# A nanobody against a cytidyltransferase-like protein

The target is a cytidyltransferase-like domain-containing protein from a marine sediment metagenome, possibly one domain of a longer chain.

Target sequence: MAGVPVVNLKVGYVFVVADLFHAGQLRHLRMAKKLCDFLIVGILSNEAVASYKRETIMPFDERVDLINALDFVDMVVRQDDRDPTETLKRLTEDGWHIDLLIHADDWSEIPGSDYIKSIGGRVARTPYGTSLTSTTKIIEKIRGKKE

Starting nanobody: QVQLQESGGGLVQAGGSLRLSCAASGGTSRIVAMAWFRQAPGKAREFAAGIQRVRGRTDYEDSVKGRFTISRDNAKNTMYLQMNSLKPEDTAVYYCAAAGVYVPKGGMRESDADYWGKGTQVTVSS

The two are predicted to dock like this:
């Protein structure tokens, strides 16, 4: 190798809150990894989550710790908005060529889609399955509400 | 939990050198980025130098670029700051900081740092 790095890896970006991490979130991340060679996970900051839903149960650094423990996750970044656009721009400015913005197949429009397309990338979807576990369902069950 | 312990601070004459160390313990696999911040008397704490696991990228504040060198010994879980050609304006408390996330270009912000050391005093006399 004459000092030329291998730069043809497919880079995927997926974003999550990862609060009360459960098997449904894990399956989503595993499916996202199958679509790319290098998986970047954006984790929403406490402020980003609070701006549109309830405060997280787990602090940001603990949510990060959980995701970093997954051996198929290649890089974790902080995402300060529900919309990943600014995070994607910063990564692009830092020399990352992000090929895929990955999201579950449960929304008609995915935040960040316009930006990722503008830089030559694509949106990819993972199958949305009915999960027996969700953060909302966990909270409801702890409070004694039947599902 | 992750603990950061700085050492190597002290009093030095202008033009001199110091080497700061930051030893990390207690779950160091969580650490992806480390940085030195400094707080001069009466001023806000500011980023000085940072180093990241991914691509080994280093970042420096303009006022220290060329004089300070950040490095990391992964086997010892220790970050170093070699400070050369020290000036009185480098006088500050130097803090080690660490983050579990990749930090994009521009250096670590205080909001990115999850863990902090207690700081070590560096005093540069004229």
């Amino acid at each position: 190798m004459a000092g030329v790095p291998v730069v043809n890896l497919k880079v995927g970006y997926v974003f999550v809150v990862a609060d009360l991490f459960h098997a449904g979130q894990l399956r989503h991340l595993r499916m996202a990894k199958k679509l790319c060679d290098f998986l970047i996970v954006g984790i929403l900051s406490n402020e980003a989550v609070a701006s549109y839903k309830r405060e997280t149960i787990m602090p940001f650094d603990e949510r990060v710790d959980l995701i970093n423990a997954l051996d198929f996750v290649d890089m974790v970044v902080r995402q300060d908005d529900r919309d990943p656009t600014e995070t994607l721009k910063r990564l692009t400015e830092d020399g990352w060529h992000i090929d895929l913005l990955i999201h579950a197949d449960d929304w008609s429009e995915i935040p960040g889609s316009d930006y990722i397309k503008s830089i030559g990338g694509r949106v990819a979807r993972t199958p949305y399955g009915t999960s027996l576990t969700s953060t909302t369902k966990i909270i409801e069950k702890i409070r004694g509400k039947k599902e | 939990q992750v603990q950061l312990q700085e050492s190597g601070g002290g009093l030095v004459q202008a033009g001199g050198s110091l080497r700061l160390s930051c030893a990390a313990s207690g779950g160091t696999s969580r650490i992806v980025a480390m940085a030195w911040f400094r707080q001069a008397p009466g001023k806000a704490r500011e980023f000085a130098a940072g180093i990241q696991r991914v691509r080994g990228r280093t970042d420096y504040e303009d006022s220290v670029k060329g004089r300070f060198t950040i490095s990391r010994d992964n086997a010892k879980n220790t970050m170093y700051l070699q400070m050369n050609s020290l000036k009185p304006e480098d006088t500050a408390v130097y803090y080690c900081a660490a983050a579990g996330v990749y930090v994009p270009k521009g250096g670590m912000r205080e909001s990115d740092a999850d863990y902090w050391g207690k700081g070590t005093q560096v005093t540069v006399s004229s």

The site centres on the target's strand from Met75 to Arg78. One side is bordered by helical Phe60, Val64 and Asn68, the other by helical Arg90, Leu91 and Asp94, with Trp96 in a nearby loop.

All structures and changes in binding here come from computation, not experiment. Each mutant is compared with the parent, the best design so far. Swapped residues are the nanobody's, numbered sequentially along its chain, and the partners they touch are the target's.

## The Asn68 and Trp96 flanks

Problem: Arg53 in CDR2 has no stable partner. What does Arg53Trp do?

Solution: The swap is predicted to be advantageous and enters the parent. Trp53 finds no stable partner either. Elsewhere, nanobody Arg30 moves from target Asp65 to Asn68, Ser29 hydrogen-bonds to Asp65, and Arg57 loses its salt bridge to Asp94. These shifts do not clearly explain the gain.

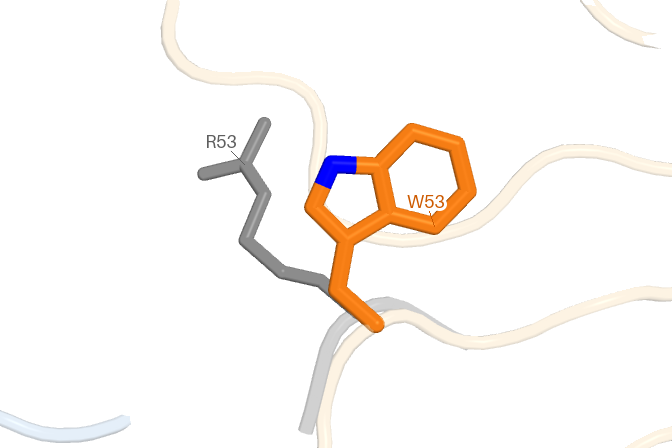
Arg53Trp, with the old side chain gray and the new one orange; target residues, blue in these close-ups, are too distant to appear. Only one of the repeated predictions is pictured each time, with dashes for its possible hydrogen bonds; the discussion ignores those that don't recur across predictions.

Problem: Arg55 touches Trp96 and bonds to the Asp94 backbone, Gly100 bonds through its backbone to Asn68, and Val103 has no steady contact. How does Arg55Thr + Gly100Leu + Val103Thr fare?

Solution: It is predicted to be damaging, so the parent stays. The pose shifts and both hydrogen bonds disappear: Thr55 keeps only Trp96, Leu100 grazes Asn68 and Val76, and Thr103 stays free. The lost bonds may matter, but no swap can be singled out.

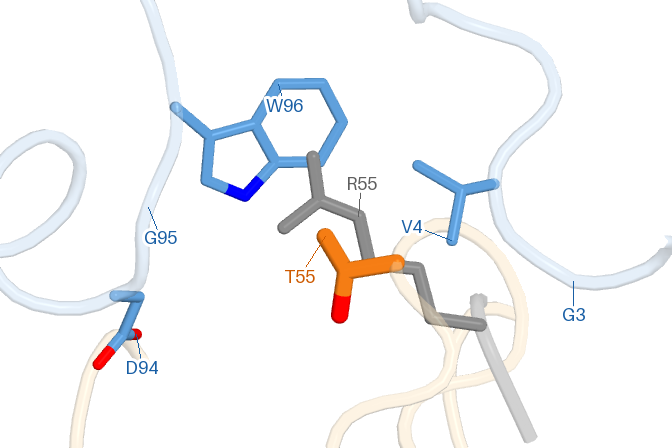
Arg55Thr beside target Asp94, Gly95 and Trp96.

Problem: Arg30 in CDR1 rests on Asn68, which Gly100 also binds. Tyr102 in CDR3 lies against Met75, Val77 and Leu91 and hydrogen-bonds to Asp94 and Trp96. What follows from Arg30Lys + Gly100Lys + Tyr102Phe?

Solution: This mutant is predicted to be advantageous and becomes the parent. In a shifted pose, Lys30 bonds to the backbones of Asn68, Leu70 and Val73, and Lys100 pairs with Asp65. Phe102 retains most of the packing. The lysines' contacts plausibly outweigh the lost hydroxyl bonds.

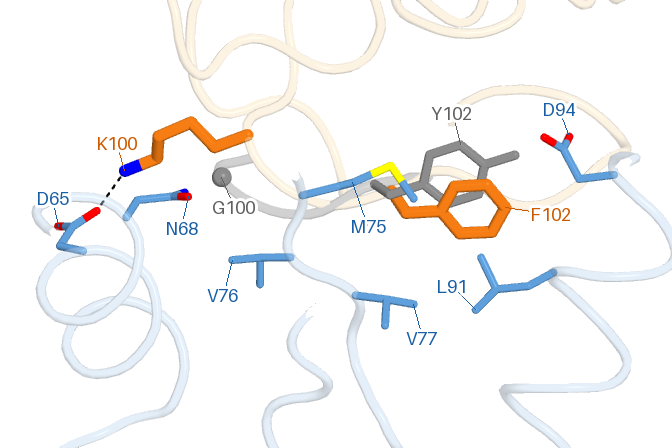
Tyr102Phe and Gly100Lys with target Asp65, Asn68, Met75, Val77 and Leu91.

Problem: Val54 touches Phe38 and Trp96, Lys100 pairs with Asp65, and Phe102 lies against the strand, Leu91 and Asp94. What about Val54Tyr + Lys100Leu + Phe102Tyr?

Solution: Predicted to be advantageous, all three carry forward. Tyr54 keeps the same aromatic partners, Leu100 gives up the salt bridge, and Tyr102 regains Trp96 packing and its Asp94 bond. That bond or the larger side chain at 54 may supply the gain.

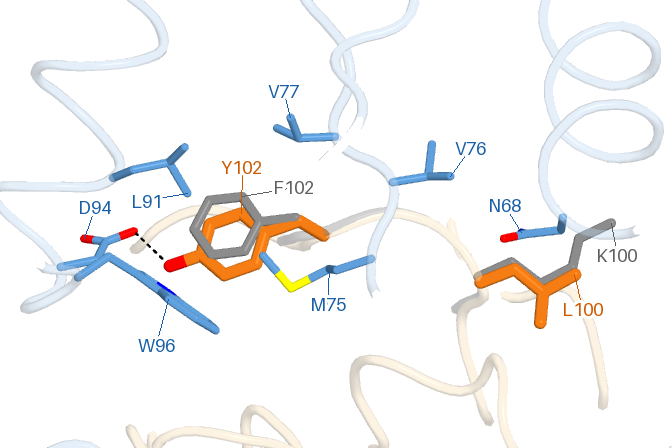
Phe102Tyr and Lys100Leu near target Asn68, Met75, Asp94 and Trp96.

Problem: Lys30 holds three backbone groups, Gly56 has no steady contact, and Arg57 forms a salt bridge with Asp94. What is the effect of Lys30Tyr + Gly56Thr + Arg57His?

Solution: The combination is predicted to be severely damaging and is dropped. No reliable pose emerges. Tyrosine cannot donate several hydrogen bonds as lysine does, and histidine is usually uncharged, so losing these anchors is a possible cause.

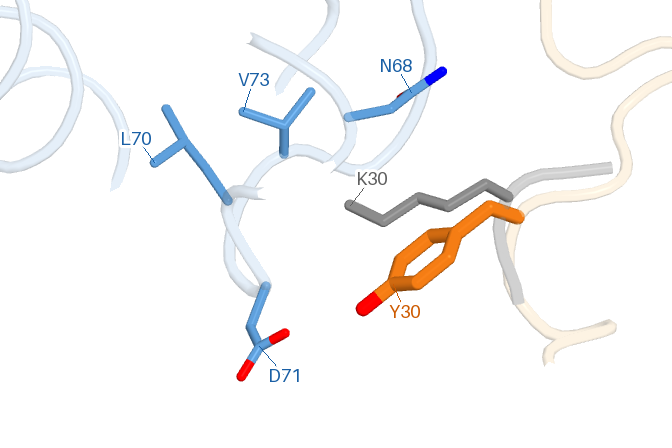
Lys30Tyr, overlaid on the parent's pose, beside target Asn68, Leu70, Asp71 and Val73.

Problem: Leu100 only brushes Asp65, Asn68 and Val76. How does Leu100Glu compare?

Solution: This single swap is predicted to be highly damaging, and leucine stays. Glu100 makes a backbone bond to Asn68 but brings its negative charge close to Asp65. Repulsion is the likely reason, consistent with lysine having paired there.

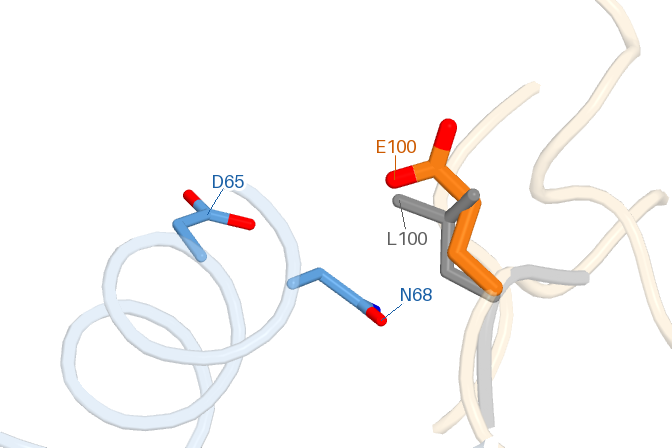
Leu100Glu with target Asp65 and Asn68.

## Around the strand and the Arg90 helix

Problem: Val103 and Gly106 lack steady contacts, and Lys105 hardly reaches Asp94. What does Val103Thr + Lys105Gly + Gly106Glu do?

Solution: The set is predicted to be advantageous and is kept. Thr103 leans on Arg78, the Gly105 backbone bonds to Asp94, and Glu106 pairs with Arg90 despite nearby Asp80. Nanobody Tyr102 adds a backbone bond to Arg78. Better charge matching and closer strand pairing probably both contribute.

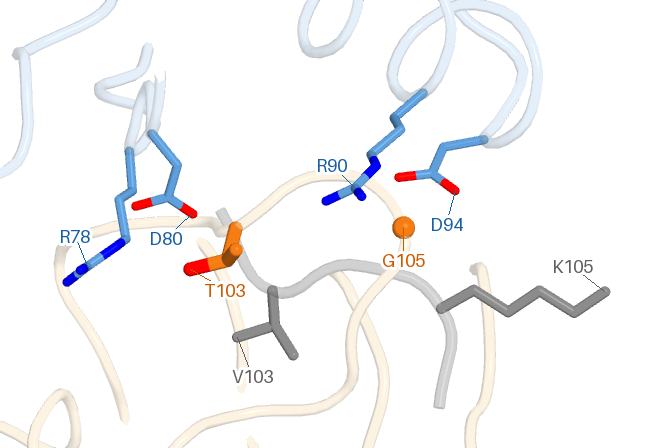
Lys105Gly and Val103Thr among target Arg78, Asp80, Arg90 and Asp94.

Problem: Met34 has no stable partner, Trp53 skims Ala2, and Pro104 nestles against Val77, Thr87, Arg90 and Leu91. What happens with Met34Thr + Trp53Leu + Pro104Val?

Solution: The parent stands, as this is predicted to be strongly damaging. Thr34 and Leu53 make no steady contacts, Val104 keeps only Arg90 and Leu91, and nanobody Glu106 loses its salt bridge. Proline's rigid ring may shape the loop, though the other swaps could also disturb the nanobody.

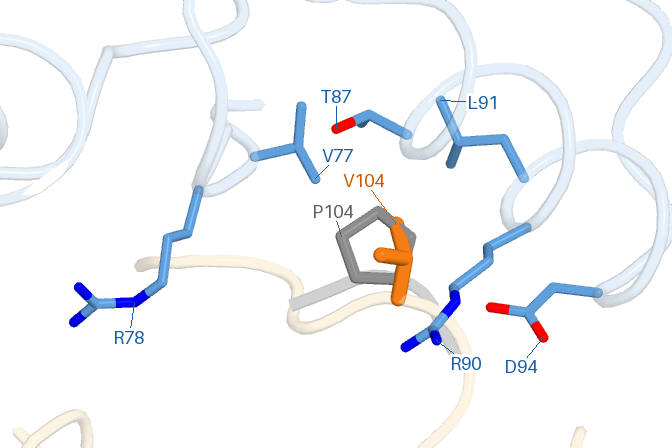
Pro104Val against target Val77, Thr87, Arg90 and Leu91.

Problem: Gln52 grazes Asp94, Tyr54 touches Ala2, Phe38, Met75 and Trp96, Arg55 touches Val6, Gly95 and Trp96, and Gly107 is free. How does Gln52Gly + Tyr54Phe + Arg55Thr + Gly107Ile fare?

Solution: It is predicted to be advantageous, giving a new parent. Phe54 exchanges Ala2 for Val6, Thr55 bonds to the Asp94 backbone, and nanobody Glu106 gains a salt bridge to Arg78. Gly52 and Ile107 have no steady partners. A plain phenyl ring may suit this hydrophobic patch, but the credit cannot be divided.

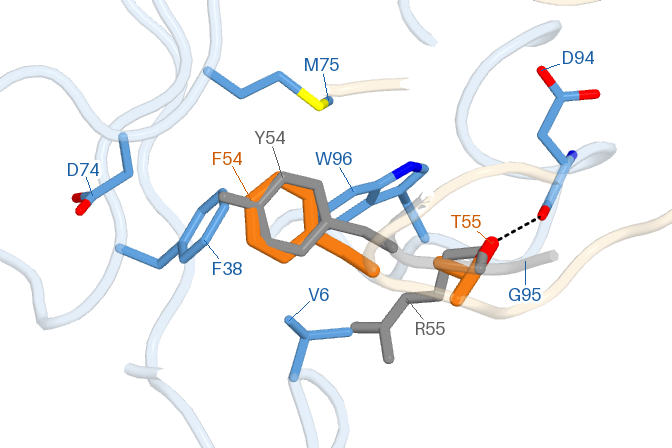
Tyr54Phe and Arg55Thr with target Val6, Phe38, Met75, Asp94 and Trp96.

Problem: Val101 sits among Phe60, Val64, Val76, Val77 and Arg78. What does Val101Thr change?

Solution: The swap is predicted to be damaging and is left behind. Thr101 loses Val64, and nanobody Thr55 and Thr103 also shed contacts. Threonine nearly matches valine in shape, so the cost probably comes from putting a hydroxyl in a greasy pocket.

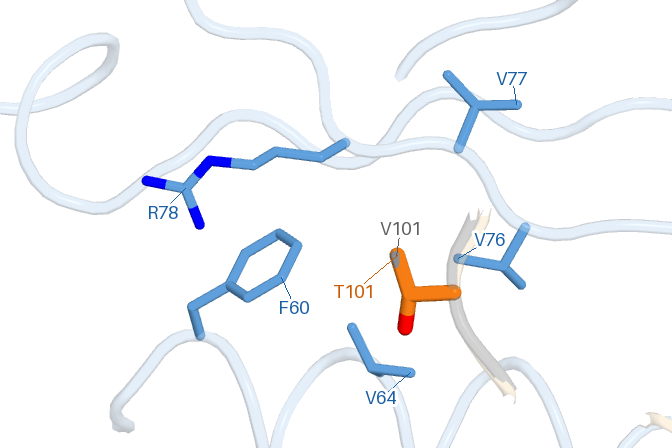
Val101Thr amid target Phe60, Val64, Val76, Val77 and Arg78.

## The strand edge and the Asp94 corner

Problem: Thr55 bonds to the Asp94 backbone, and Arg109 lies near the like-charged Arg78. Tyr102 touches Met75, Val77, Leu91 and Asp94, and pairs backbones with Val76 and Arg78. What comes of Thr55Val + Tyr102Asp + Arg109Lys?

Solution: The mutant is predicted to be tolerated, with no real change, and the parent remains. Val55 loses the bond, and Lys109 still faces Arg78. Asp102 loses Leu91 and sits near the like-charged Asp94, yet keeps both backbone pairings, which may matter more than the ring.

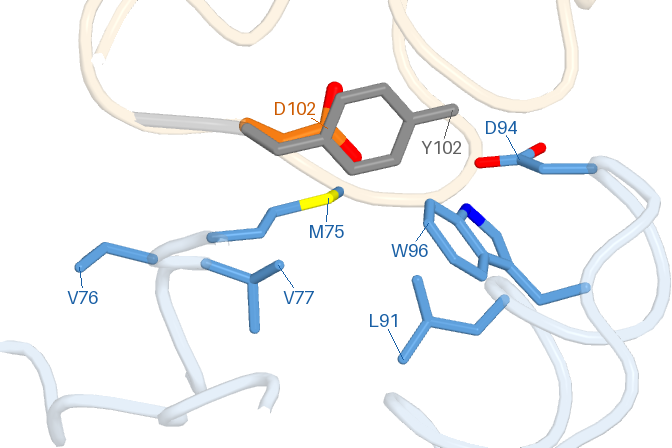
Tyr102Asp beside target Met75, Val76, Val77, Leu91 and Asp94.

Problem: Phe54 covers Val6, Phe38, Met75 and Trp96, Thr55 touches Asp94, Gly95 and Trp96, and Arg109 neighbours Arg78. What about Phe54Tyr + Thr55Arg + Arg109His?

Solution: This is predicted to be neutral and is not adopted. Tyr54 keeps Phe38 and Trp96, Arg55 keeps only Trp96, and His109 has no steady contact. Relief of the repulsion from Arg78 might offset the thinner packing.

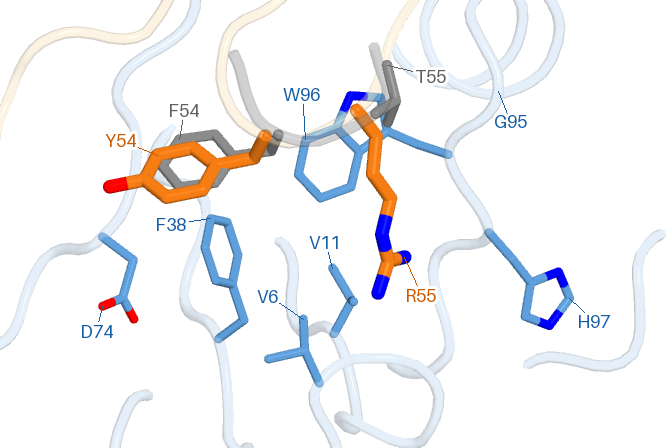
Phe54Tyr and Thr55Arg near target Val6, Phe38, Gly95 and Trp96.

Problem: Val32 rests on Met75, while Thr55 and the Gly105 backbone each bond to Asp94. How does Val32Ile + Thr55Ile + Gly105Asn compare?

Solution: It is predicted to be very damaging, so the parent stays. Ile32 retains Met75, Ile55 loses its bond, and Asn105 keeps Asp94 while adding Arg90 and Glu93. The contacts do not explain so large a drop, especially as Val55 lost the same bond in a tolerated mutant.

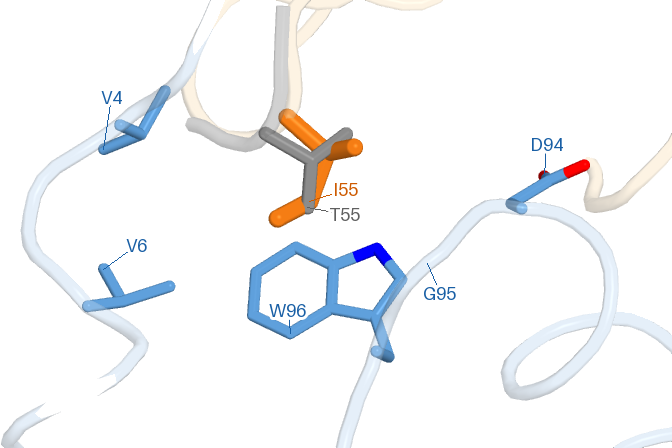
Thr55Ile with target Val6, Asp94, Gly95 and Trp96.

Problem: Leu100 bonds through its backbone to Asn68, Tyr102 spans the strand, Leu91 and Asp94, and Thr103 hydrogen-bonds to Arg78. What does Leu100Phe + Tyr102Leu + Thr103Met do?

Solution: Predicted to be severely damaging, it is set aside. Phe100 keeps its bond, but Leu102 retains only the Arg78 backbone pairing. Met103 touches Arg78, Asp80 and Arg90 without a hydrogen bond. A loosened grip on the strand is a plausible cause.

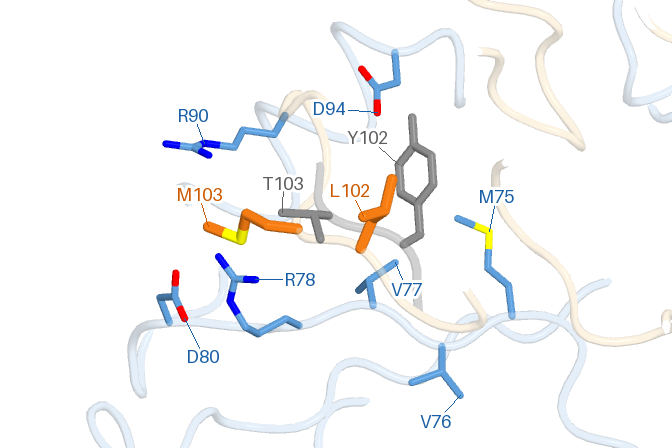
Tyr102Leu and Thr103Met along target Met75 to Arg78, with Asp80 and Arg90.

Problem: Tyr102 lies along the strand and bonds to Asp94, Thr103 bonds to Arg78, and Gly105 also meets Asp94. What follows from Tyr102Asn + Thr103Val + Gly105Asp?

Solution: The trio is predicted to be strongly damaging and is not kept. Asn102 retains much the same contacts as the tolerated Asp102. Val103 loses the hydrogen bond, and Asp105 touches Arg90 and Glu93 while placing its charge near Asp94. Suspicion therefore falls more on 103 and 105.

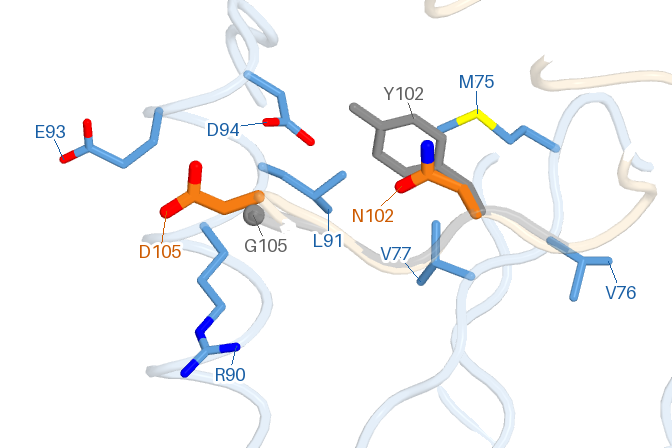
Tyr102Asn and Gly105Asp near target Val76, Arg90, Glu93 and Asp94.

Problem: Val32 and Tyr102 both touch Met75, and Thr103 holds Arg78. How does Val32Met + Tyr102Val + Thr103Glu fare?

Solution: Binding is predicted to suffer greatly, and this damaging mutant is dropped. It has no dependable pose from which to read contacts. Changing three neighbours of the strand together may disrupt docking.

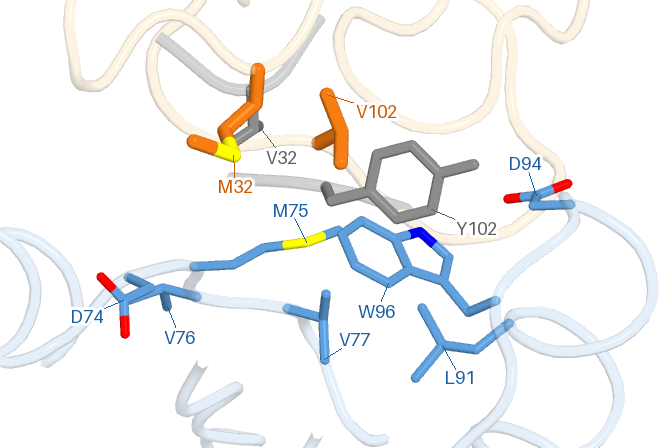
Tyr102Val and Val32Met with target Met75, Val76, Val77 and Leu91.

Problem: Gly52 has no steady contact, Phe54 covers the patch from Val6 to Trp96, and Thr103 bonds to Arg78. What is the effect of Gly52Ser + Phe54Tyr + Thr103Asp?

Solution: It is predicted to be damaging, leaving the parent in place. Ser52 stays free, Tyr54 loses Val6, and Asp103 scarcely reaches Arg78 despite their opposite charges. Nanobody Glu106 loses Arg78 too. Since Tyr54 appeared in a neutral mutant, the weakened hold on Arg78 seems the likelier cause.

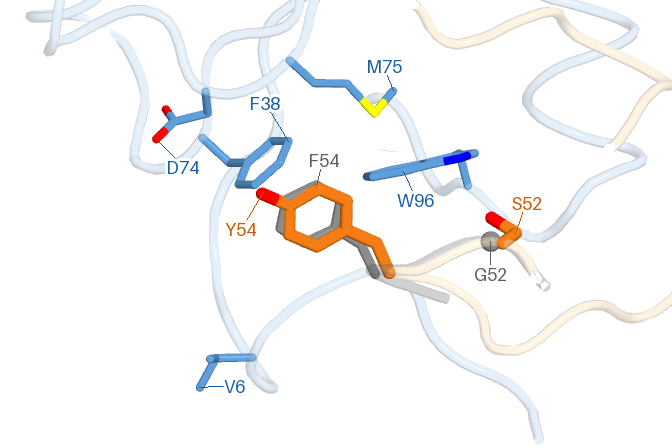
Phe54Tyr and Gly52Ser near target Val6, Phe38, Met75 and Trp96.

## What the target wants

The best design is the parent formed by Gln52Gly + Tyr54Phe + Arg55Thr + Gly107Ile. It is predicted to bind far better than the starting nanobody, with a confidently modelled interface.

Final sequence: QVQLQESGGGLVQAGGSLRLSCAASGGTSKIVAMAWFRQAPGKAREFAAGIGWFTGRTDYEDSVKGRFTISRDNAKNTMYLQMNSLKPEDTAVYYCAAALVYTPGEIMRESDADYWGKGTQVTVSS

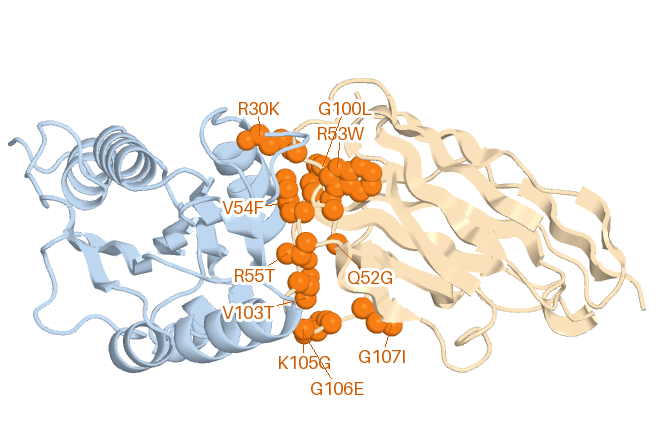
The final complex, with the target pale blue, the nanobody pale orange and side chains that differ from the start as orange spheres.

The predictions favor a CDR3 laid along the target's strand, with nonpolar Val101 against Phe60 and Val64 and the backbone of 102 paired with Val76 and Arg78. Tyrosine at 102 adds packing and an Asp94 bond, although aspartate is tolerated in one combination. Thr103, Pro104, Gly105 and Glu106 then fit the surface formed by Arg78, Arg90 and Asp94.

On the flanks, the models favor Lys30 against the backbone near Asn68, an aromatic ring at 54 against Phe38 and Trp96, and Arg57 opposite Asp94, while position 55 accepts several side chains. Most of these preferences come from combined swaps, and context matters: Thr55, Leu100 and Thr103 are predicted to be damaging together early on, yet all appear in the best design.

The clearest things to avoid, each isolated by a single swap, are a negative charge at 100 beside target Asp65 and a polar group at 101. Less certainly, the predictions also disfavor replacing Pro104 or Gly105, or giving up the hydrogen bond from Thr103 to target Arg78.